Biochemist: The site on this YheU family protein mixes strands, helices and loops, with greasy side chains lying beside acidic ones. How does a nanobody cover the nonpolar parts while still satisfying the polar groups? These are the starting sequences.

Target: MSGRFIEVPYRMLPADTLDALLEGFVTREGYDTTDEGEGMTAWVRELKRQLERGELLIAHDLQTESTEVMTLAQWRAFGRELADDEEEG

Nanobody: QVQLQESGGGLVQAGGSLRLSCAASERNLGRYILGWFRQAPGREREFLAQILEALGYTYYAESVKDRTTISRDNAKNTVYLEMNNLNADDTGIYFCAAERLPTGDNPEVLVYWGQGTQVTVSS

Modelled complex:
Amino acid sequence: MSGRFIEVPYRMLPADTLDALLEGFVTREGYDTTDEGEGMTAWVRELKRQLERGELLIAHDLQTESTEVMTLAQWRAFGRELADDEEEG
Amino acid sequence: QVQLQESGGGLVQAGGSLRLSCAASERNLGRYILGWFRQAPGREREFLAQILEALGYTYYAESVKDRTTISRDNAKNTVYLEMNNLNADDTGIYFCAAERLPTGDNPEVLVYWGQGTQVTVSS
Repeated sequence: MSGRFIEVPYRMLPADTLDALLEGFVTREGYDTTDEGEGMTAWVRELKRQLERGELLIAHDLQTESTEVMTLAQWRAFGRELADDEEEG
Repeated sequence: QVQLQESGGGLVQAGGSLRLSCAASERNLGRYILGWFRQAPGREREFLAQILEALGYTYYAESVKDRTTISRDNAKNTVYLEMNNLNADDTGIYFCAAERLPTGDNPEVLVYWGQGTQVTVSS
């Protein structure tokens, strides 16, 4: 199954698409958005810094055509799981 | 291994347009960013434009973005470069390139190059 999930350079995404993906990640991960500066905006700004540092990345599933934000740890664990599940081609 | 073949080069009048094609040997280009570069005599290779095949997003060098379009035809595994308002500085060899994006189990980035097609702009 190699090659199904690609790392998309975040800089190639339209700004509104990137913001929407990051906002989804904030909500999915349960971050507190009530008063941390401007809430959602402050978290999205921090996540953009994590993208710049390589701690966060954008993954695209070529089969389902879905795009998700992942931490580097999630990505590495996911990659190991895919490699372990691969059998004869 | 992706093989890339450029076409559409040749002699063009100043003020005119070029329209180049890049045909790729691999049918599924979704793992790739396809791009165009050029090299003028005595200069280093210069980035022009690229397209993220899976999502269709494009990116252009600032120096040419106002007169350049990259596009694709997924049915033909072909990426196109169109550039308008040409001048002598646009003379050079134009290259198609395919950058293979990392995956979860293969972080390596590889770039494949076509052989190039000559564009010459006459006054």

Structural biologist: The structures and binding effects are all model predictions, so experiments could tell a different story. Numbering runs sequentially along each chain, with no antibody scheme. Initially, the binder's CDR3 lies along the target strand around E7, CDR2 covers target V8, M12, L13, P14 and H60, and CDR1 reaches target I6, P9 and M12. This design is our baseline until a variant beats it.

Biochemist: Describe how L101Y, in CDR3, binds compared with the baseline.

Structural biologist: It is predicted to bind far more weakly. Binder L101 rests against target I6 and P9, whereas the tyrosine variant has no reliable placement. A broad, rigid ring may fit poorly there.

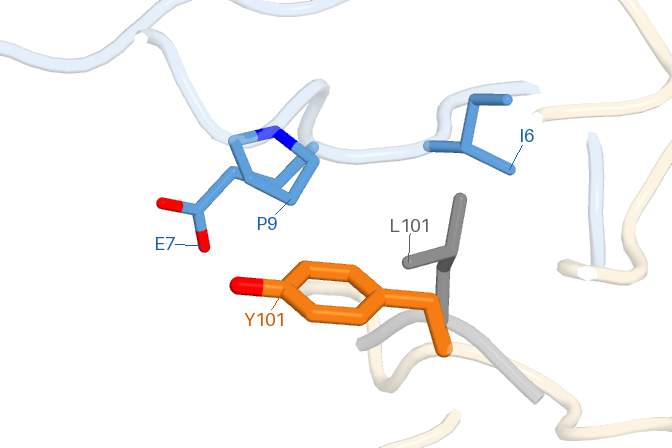
L101Y beside target I6, E7 and P9, with the old side chain gray, the new one orange and target residues blue. Dashes in these pictures mark polar contacts in a single prediction; the text counts only contacts that most of the models share.

Biochemist: Does L101R weaken the interaction?

Structural biologist: No, predicted binding is essentially unaffected. Arginine gives up target I6 but keeps P9, and forms a salt bridge and a backbone hydrogen bond with E7. Binder D105 also picks up target L82. The gains seem to offset the loss, so leucine stays.

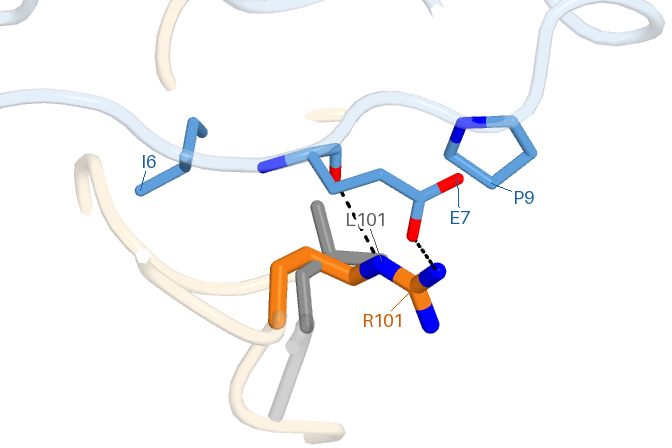
L101R with target I6, E7 and P9.

Biochemist: Where does T103K land relative to the baseline?

Structural biologist: Far below it in the predictions. In CDR3, threonine nestles against target G3, F5 and I6. With lysine the docking becomes uncertain, perhaps because a long, charged chain cannot settle into that largely nonpolar spot.

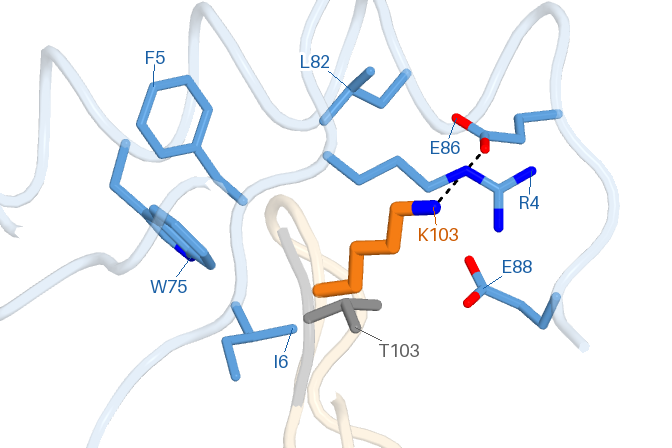
T103K with nearby target residues, including F5, I6 and W75.

Biochemist: How does T103L compare?

Structural biologist: It too is expected to bind much more weakly, and no dependable arrangement replaces the threonine's contacts. Since leucine is uncharged, the shared problem is more likely size, or loss of threonine's branched shape and hydroxyl.

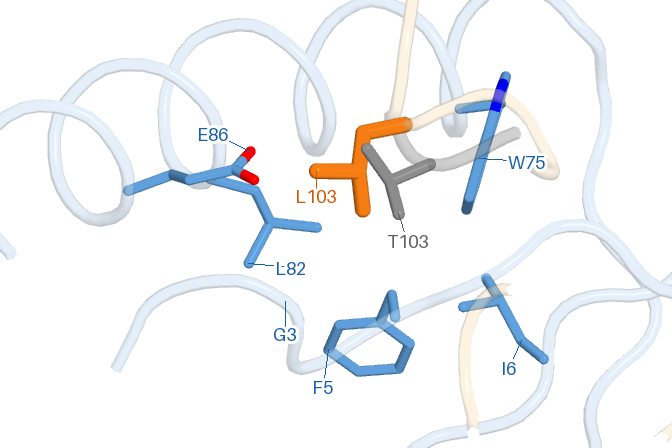
T103L with nearby target residues, including G3, F5 and I6.

Biochemist: Does P102H, in the same loop, weaken the interaction?

Structural biologist: Yes, the model has it weakening. Binder P102 lies against target E7, and their backbones share a hydrogen bond. The histidine variant cannot be placed confidently, so it may disturb that pairing.

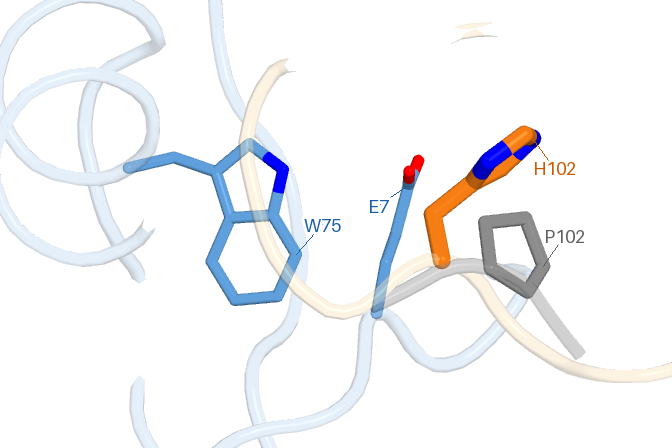
P102H with target E7 and W75.

Biochemist: And where does P102R fall?

Structural biologist: Below the baseline, by prediction. Arginine could in principle pair with target E7, but no settled binding mode emerges. A complementary charge apparently cannot make up for a poor fit at this backbone contact.

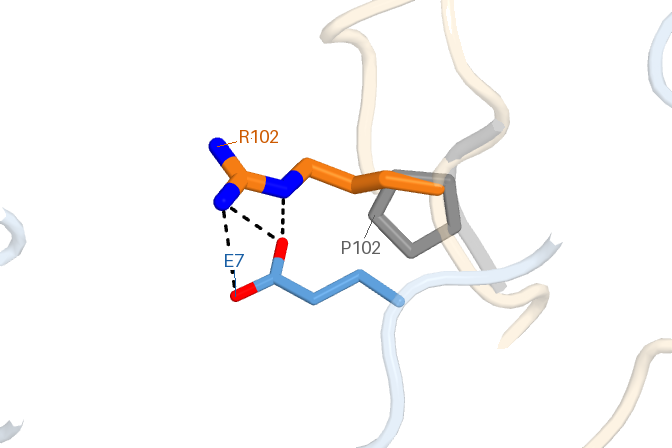
P102R with target E7.

Biochemist: Describe the binding of A54W, in CDR2.

Structural biologist: Computed binding is much weaker. Alanine only grazes target I6, H60 and L62, which might suggest room to fill. Yet tryptophan leaves the complex poorly defined, so any gap is probably too small for an indole.

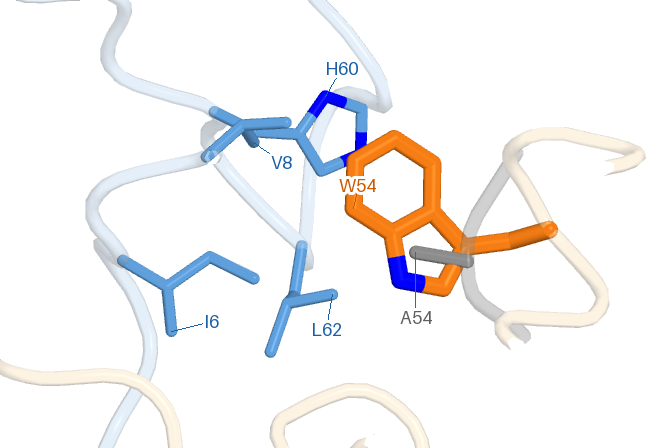
A54W with target I6, V8, H60 and L62.

Biochemist: Does A54P weaken the interaction?

Structural biologist: Yes, it is predicted to, though less severely than tryptophan. Alanine's light contacts again give way to an uncertain placement. Proline is compact, but it restricts the backbone and removes an amide hydrogen, which could distort the loop.

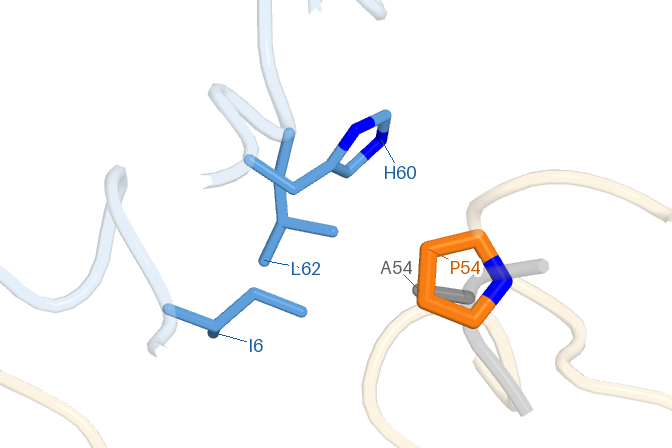
A54P with target I6, H60 and L62.

Biochemist: Where does R31K, in CDR1, land?

Structural biologist: On par in the model, so arginine stays. Both side chains lean on target I6, suggesting that the contact relies on their hydrocarbon stretch more than on the particular charged tip.

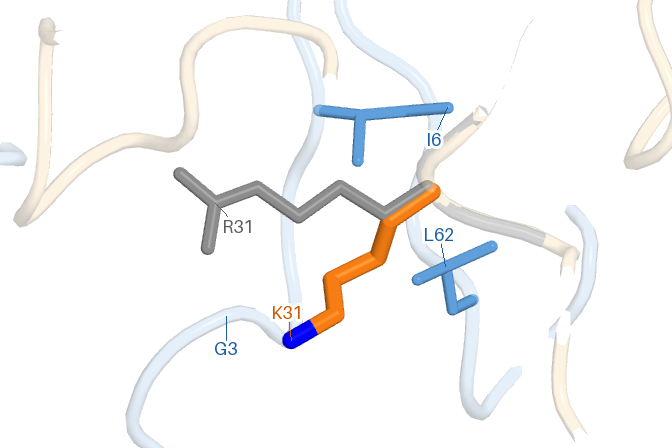
R31K with target G3, I6 and L62.

Biochemist: How does Y57A bind compared with the baseline?

Structural biologist: More weakly, the prediction says. This CDR2 tyrosine covers target L13 and P14, and with alanine the binder has no convincing position. A methyl group presumably cannot replace the ring's broad contact with that nonpolar loop.

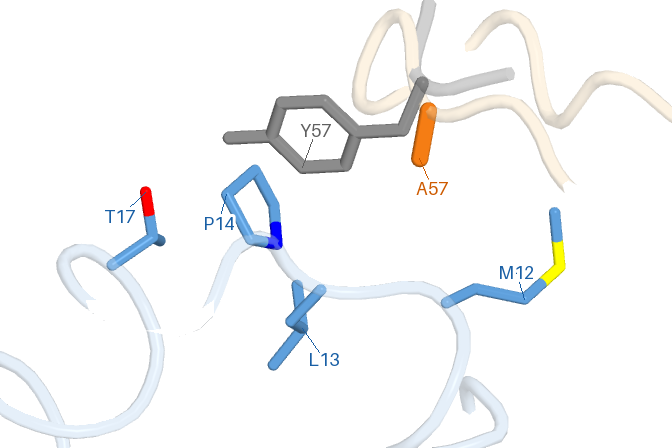
Y57A with target M12, L13, P14 and T17.

Biochemist: Does Y59M, also in CDR2, weaken the interaction?

Structural biologist: No, the predicted interaction tightens. Tyrosine only brushes target M12, while methionine settles against both R11 and M12. Its flexible chain probably follows the helix surface better than a rigid ring does. Y59M becomes the baseline.

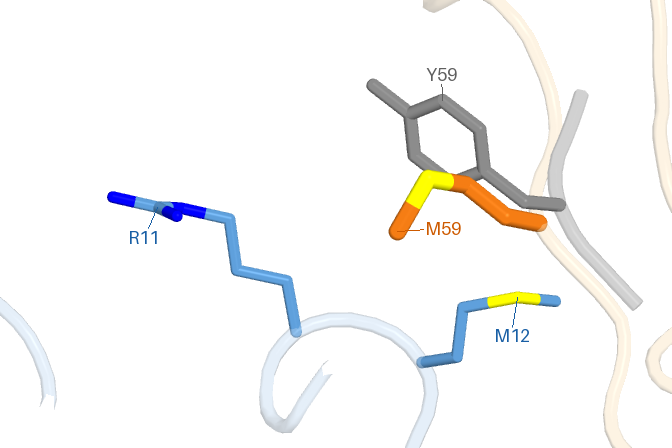
Y59M with target R11 and M12.

Biochemist: Where does P102W land against that baseline?

Structural biologist: Far below it, as modelled. Proline makes its backbone hydrogen bond to target E7, while the tryptophan variant finds no trustworthy fit. Bulk here may keep the backbones apart.

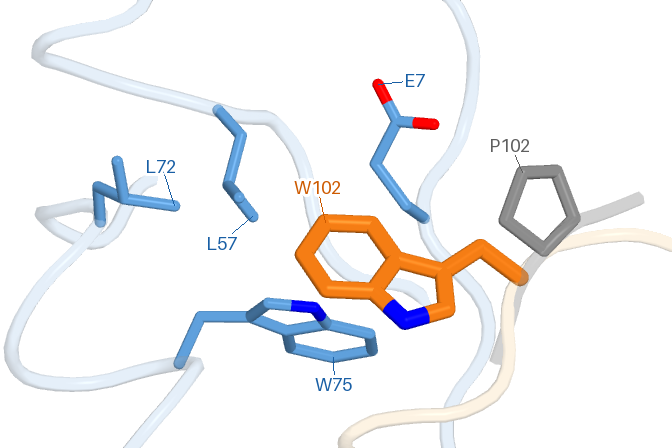
P102W with target E7, L57, L72 and W75.

Biochemist: Describe how G30R, in CDR1, binds.

Structural biologist: It is predicted to bind more tightly. Glycine hardly reaches target I6 and L62. Arginine lies along L62 and hydrogen-bonds to its backbone, so its length and polar tip both appear useful. The baseline is now G30R+Y59M.

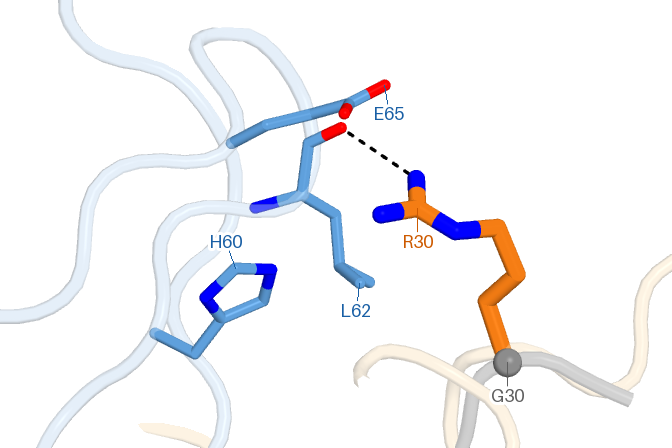
G30R with target H60, L62 and E65.

Biochemist: Does P102L weaken the interaction?

Structural biologist: Yes, sharply, in the predictions. Leucine keeps no stable contact with the target, so the hydrogen bond and packing at E7 disappear. Binder T103 also loses target F5, and binder D105 moves away from target E86. The disturbance seems to spread along CDR3.

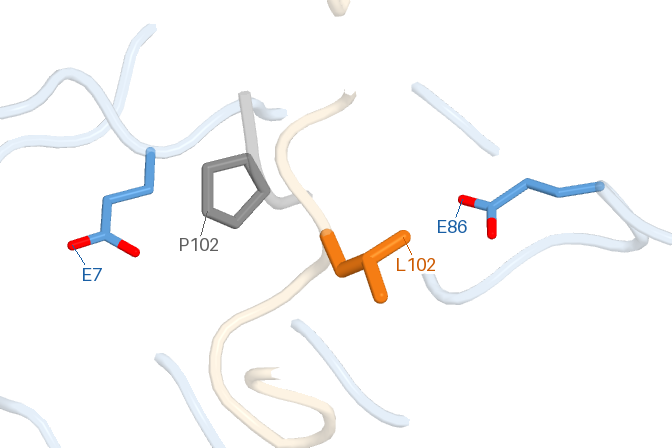
P102L with target E7 and E86.

Biochemist: Where does Q50L, in CDR2, land?

Structural biologist: Far below the baseline in computed binding. Glutamine and leucine both touch target M12, so the local contacts do not explain it. Binder R30 loses its hydrogen bond to target L62, which may signal a wider shift.

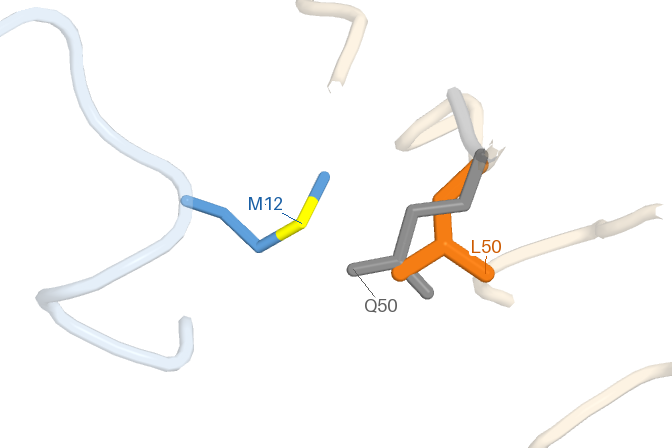
Q50L with target M12.

Biochemist: How does G104V, in CDR3, compare?

Structural biologist: The model has it binding more tightly. Glycine only skims target F5, W75 and G79. Valine sits against the aromatic rings of F5, W75 and F78, and its backbone hydrogen-bonds to that of F5. Valine favors extended conformations, so it plausibly helps strand pairing while covering nonpolar surface.

Binder L101 loses target I6, but binder D105 also moves clear of the like-charged target E86. The baseline becomes G30R+Y59M+G104V.

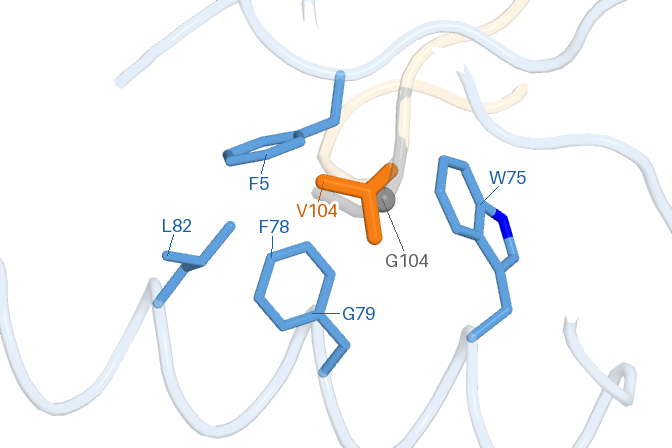
G104V with target F5, W75, F78, G79 and L82.

Biochemist: Does P102G weaken the interaction?

Structural biologist: No, predicted binding is essentially unchanged, and proline stays. Glycine loses the packing against target E7 but keeps the backbone hydrogen bond. Given the larger replacements here, I infer that staying small enough to preserve that bond matters more than proline's rigidity. Only glycine is tried alongside binder V104, though, which may help hold the loop.

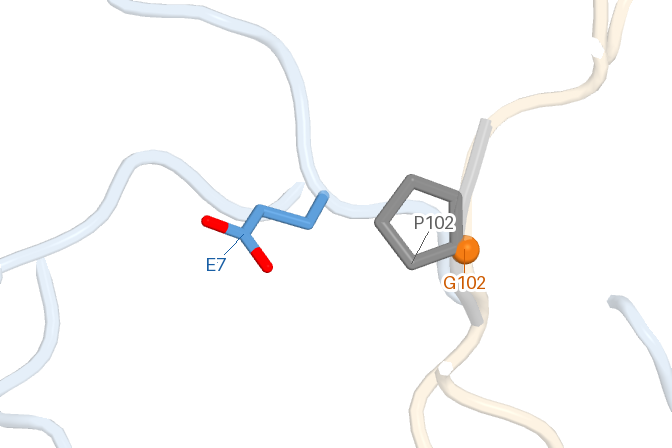
P102G with target E7.

Biochemist: Where does D105E land?

Structural biologist: Level with the baseline in the predictions, so it is not kept. This CDR3 aspartate makes only glancing contact with target M1, S2 and G3. Glutamate reaches S2 and hydrogen-bonds to the G3 backbone, but approaches the negative E86, while binder T103 loses target F5. Those effects may cancel.

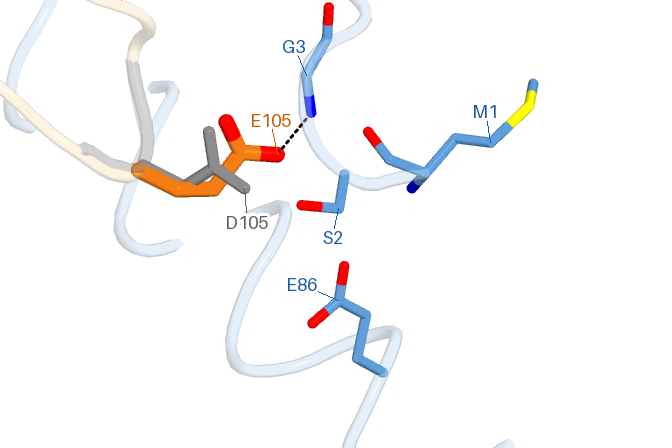
D105E with target M1, S2, G3 and E86.

Biochemist: Describe how L34I, in CDR1, binds.

Structural biologist: It is expected to bind just as the baseline does, and leucine stays. Neither residue holds any lasting contact with the target, which fits a conservative replacement having little effect.

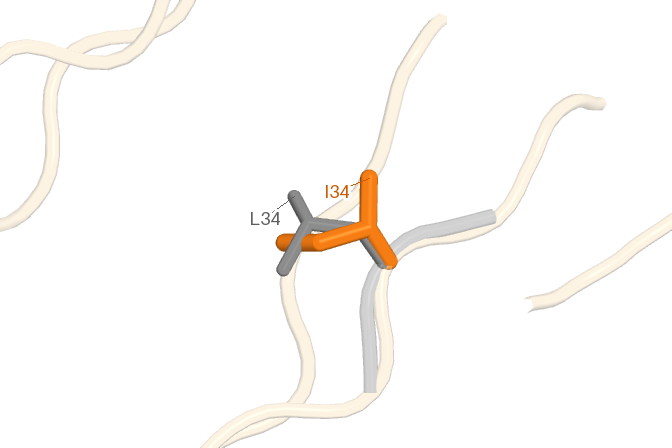
L34I, with no target residue close enough to be drawn.

Biochemist: Which design comes out best overall?

Structural biologist: G30R+Y59M+G104V, which is predicted to bind far better than the starting nanobody, with a confidently modelled interface. In that complex, binder R30 also forms a salt bridge with target E65, and binder M59 retains target M12, though not R11.

Final sequence: QVQLQESGGGLVQAGGSLRLSCAASERNLRRYILGWFRQAPGREREFLAQILEALGYTMYAESVKDRTTISRDNAKNTVYLEMNNLNADDTGIYFCAAERLPTVDNPEVLVYWGQGTQVTVSS

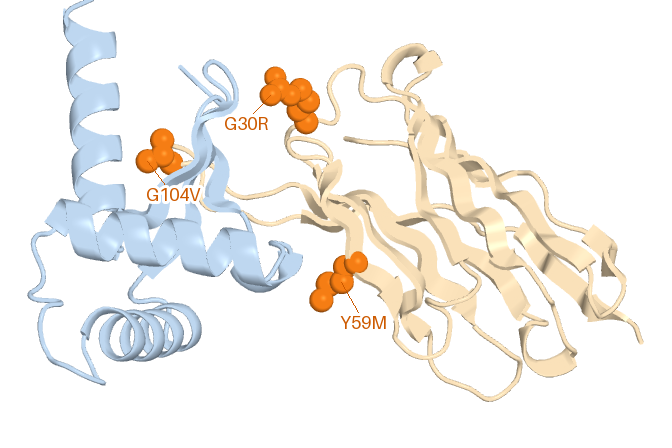
The whole final complex, with the target pale blue, the binder pale orange and side chains that differ from the start as orange spheres.

Biochemist: So what does this target want from a binder?

Structural biologist: The predictions favor a CDR3 that pairs backbone to backbone with target F5 and E7. That calls for proline or glycine at binder position 102, threonine at 103, and a compact hydrophobe such as valine at 104, against target F5, W75 and F78. Position 101 takes leucine or arginine beside target P9.

In CDR2, they favor tyrosine at 57 over target L13 and P14, with flexible methionine at 59 and glutamine at 50 against target M12. In CDR1, they favor arginine at 30 for target L62 and E65, and arginine or lysine at 31 beside target I6. Binder I33, L52 and L55 add nonpolar contacts, though their importance is untested.

They argue against larger side chains at binder positions 102 and 103, tyrosine at 101, tryptophan or proline at 54, alanine at 57 and leucine at 50. The modelled gains all come where a residue that scarcely meets the target gives way to one suited to the neighboring surface, leaving the backbone pairing intact.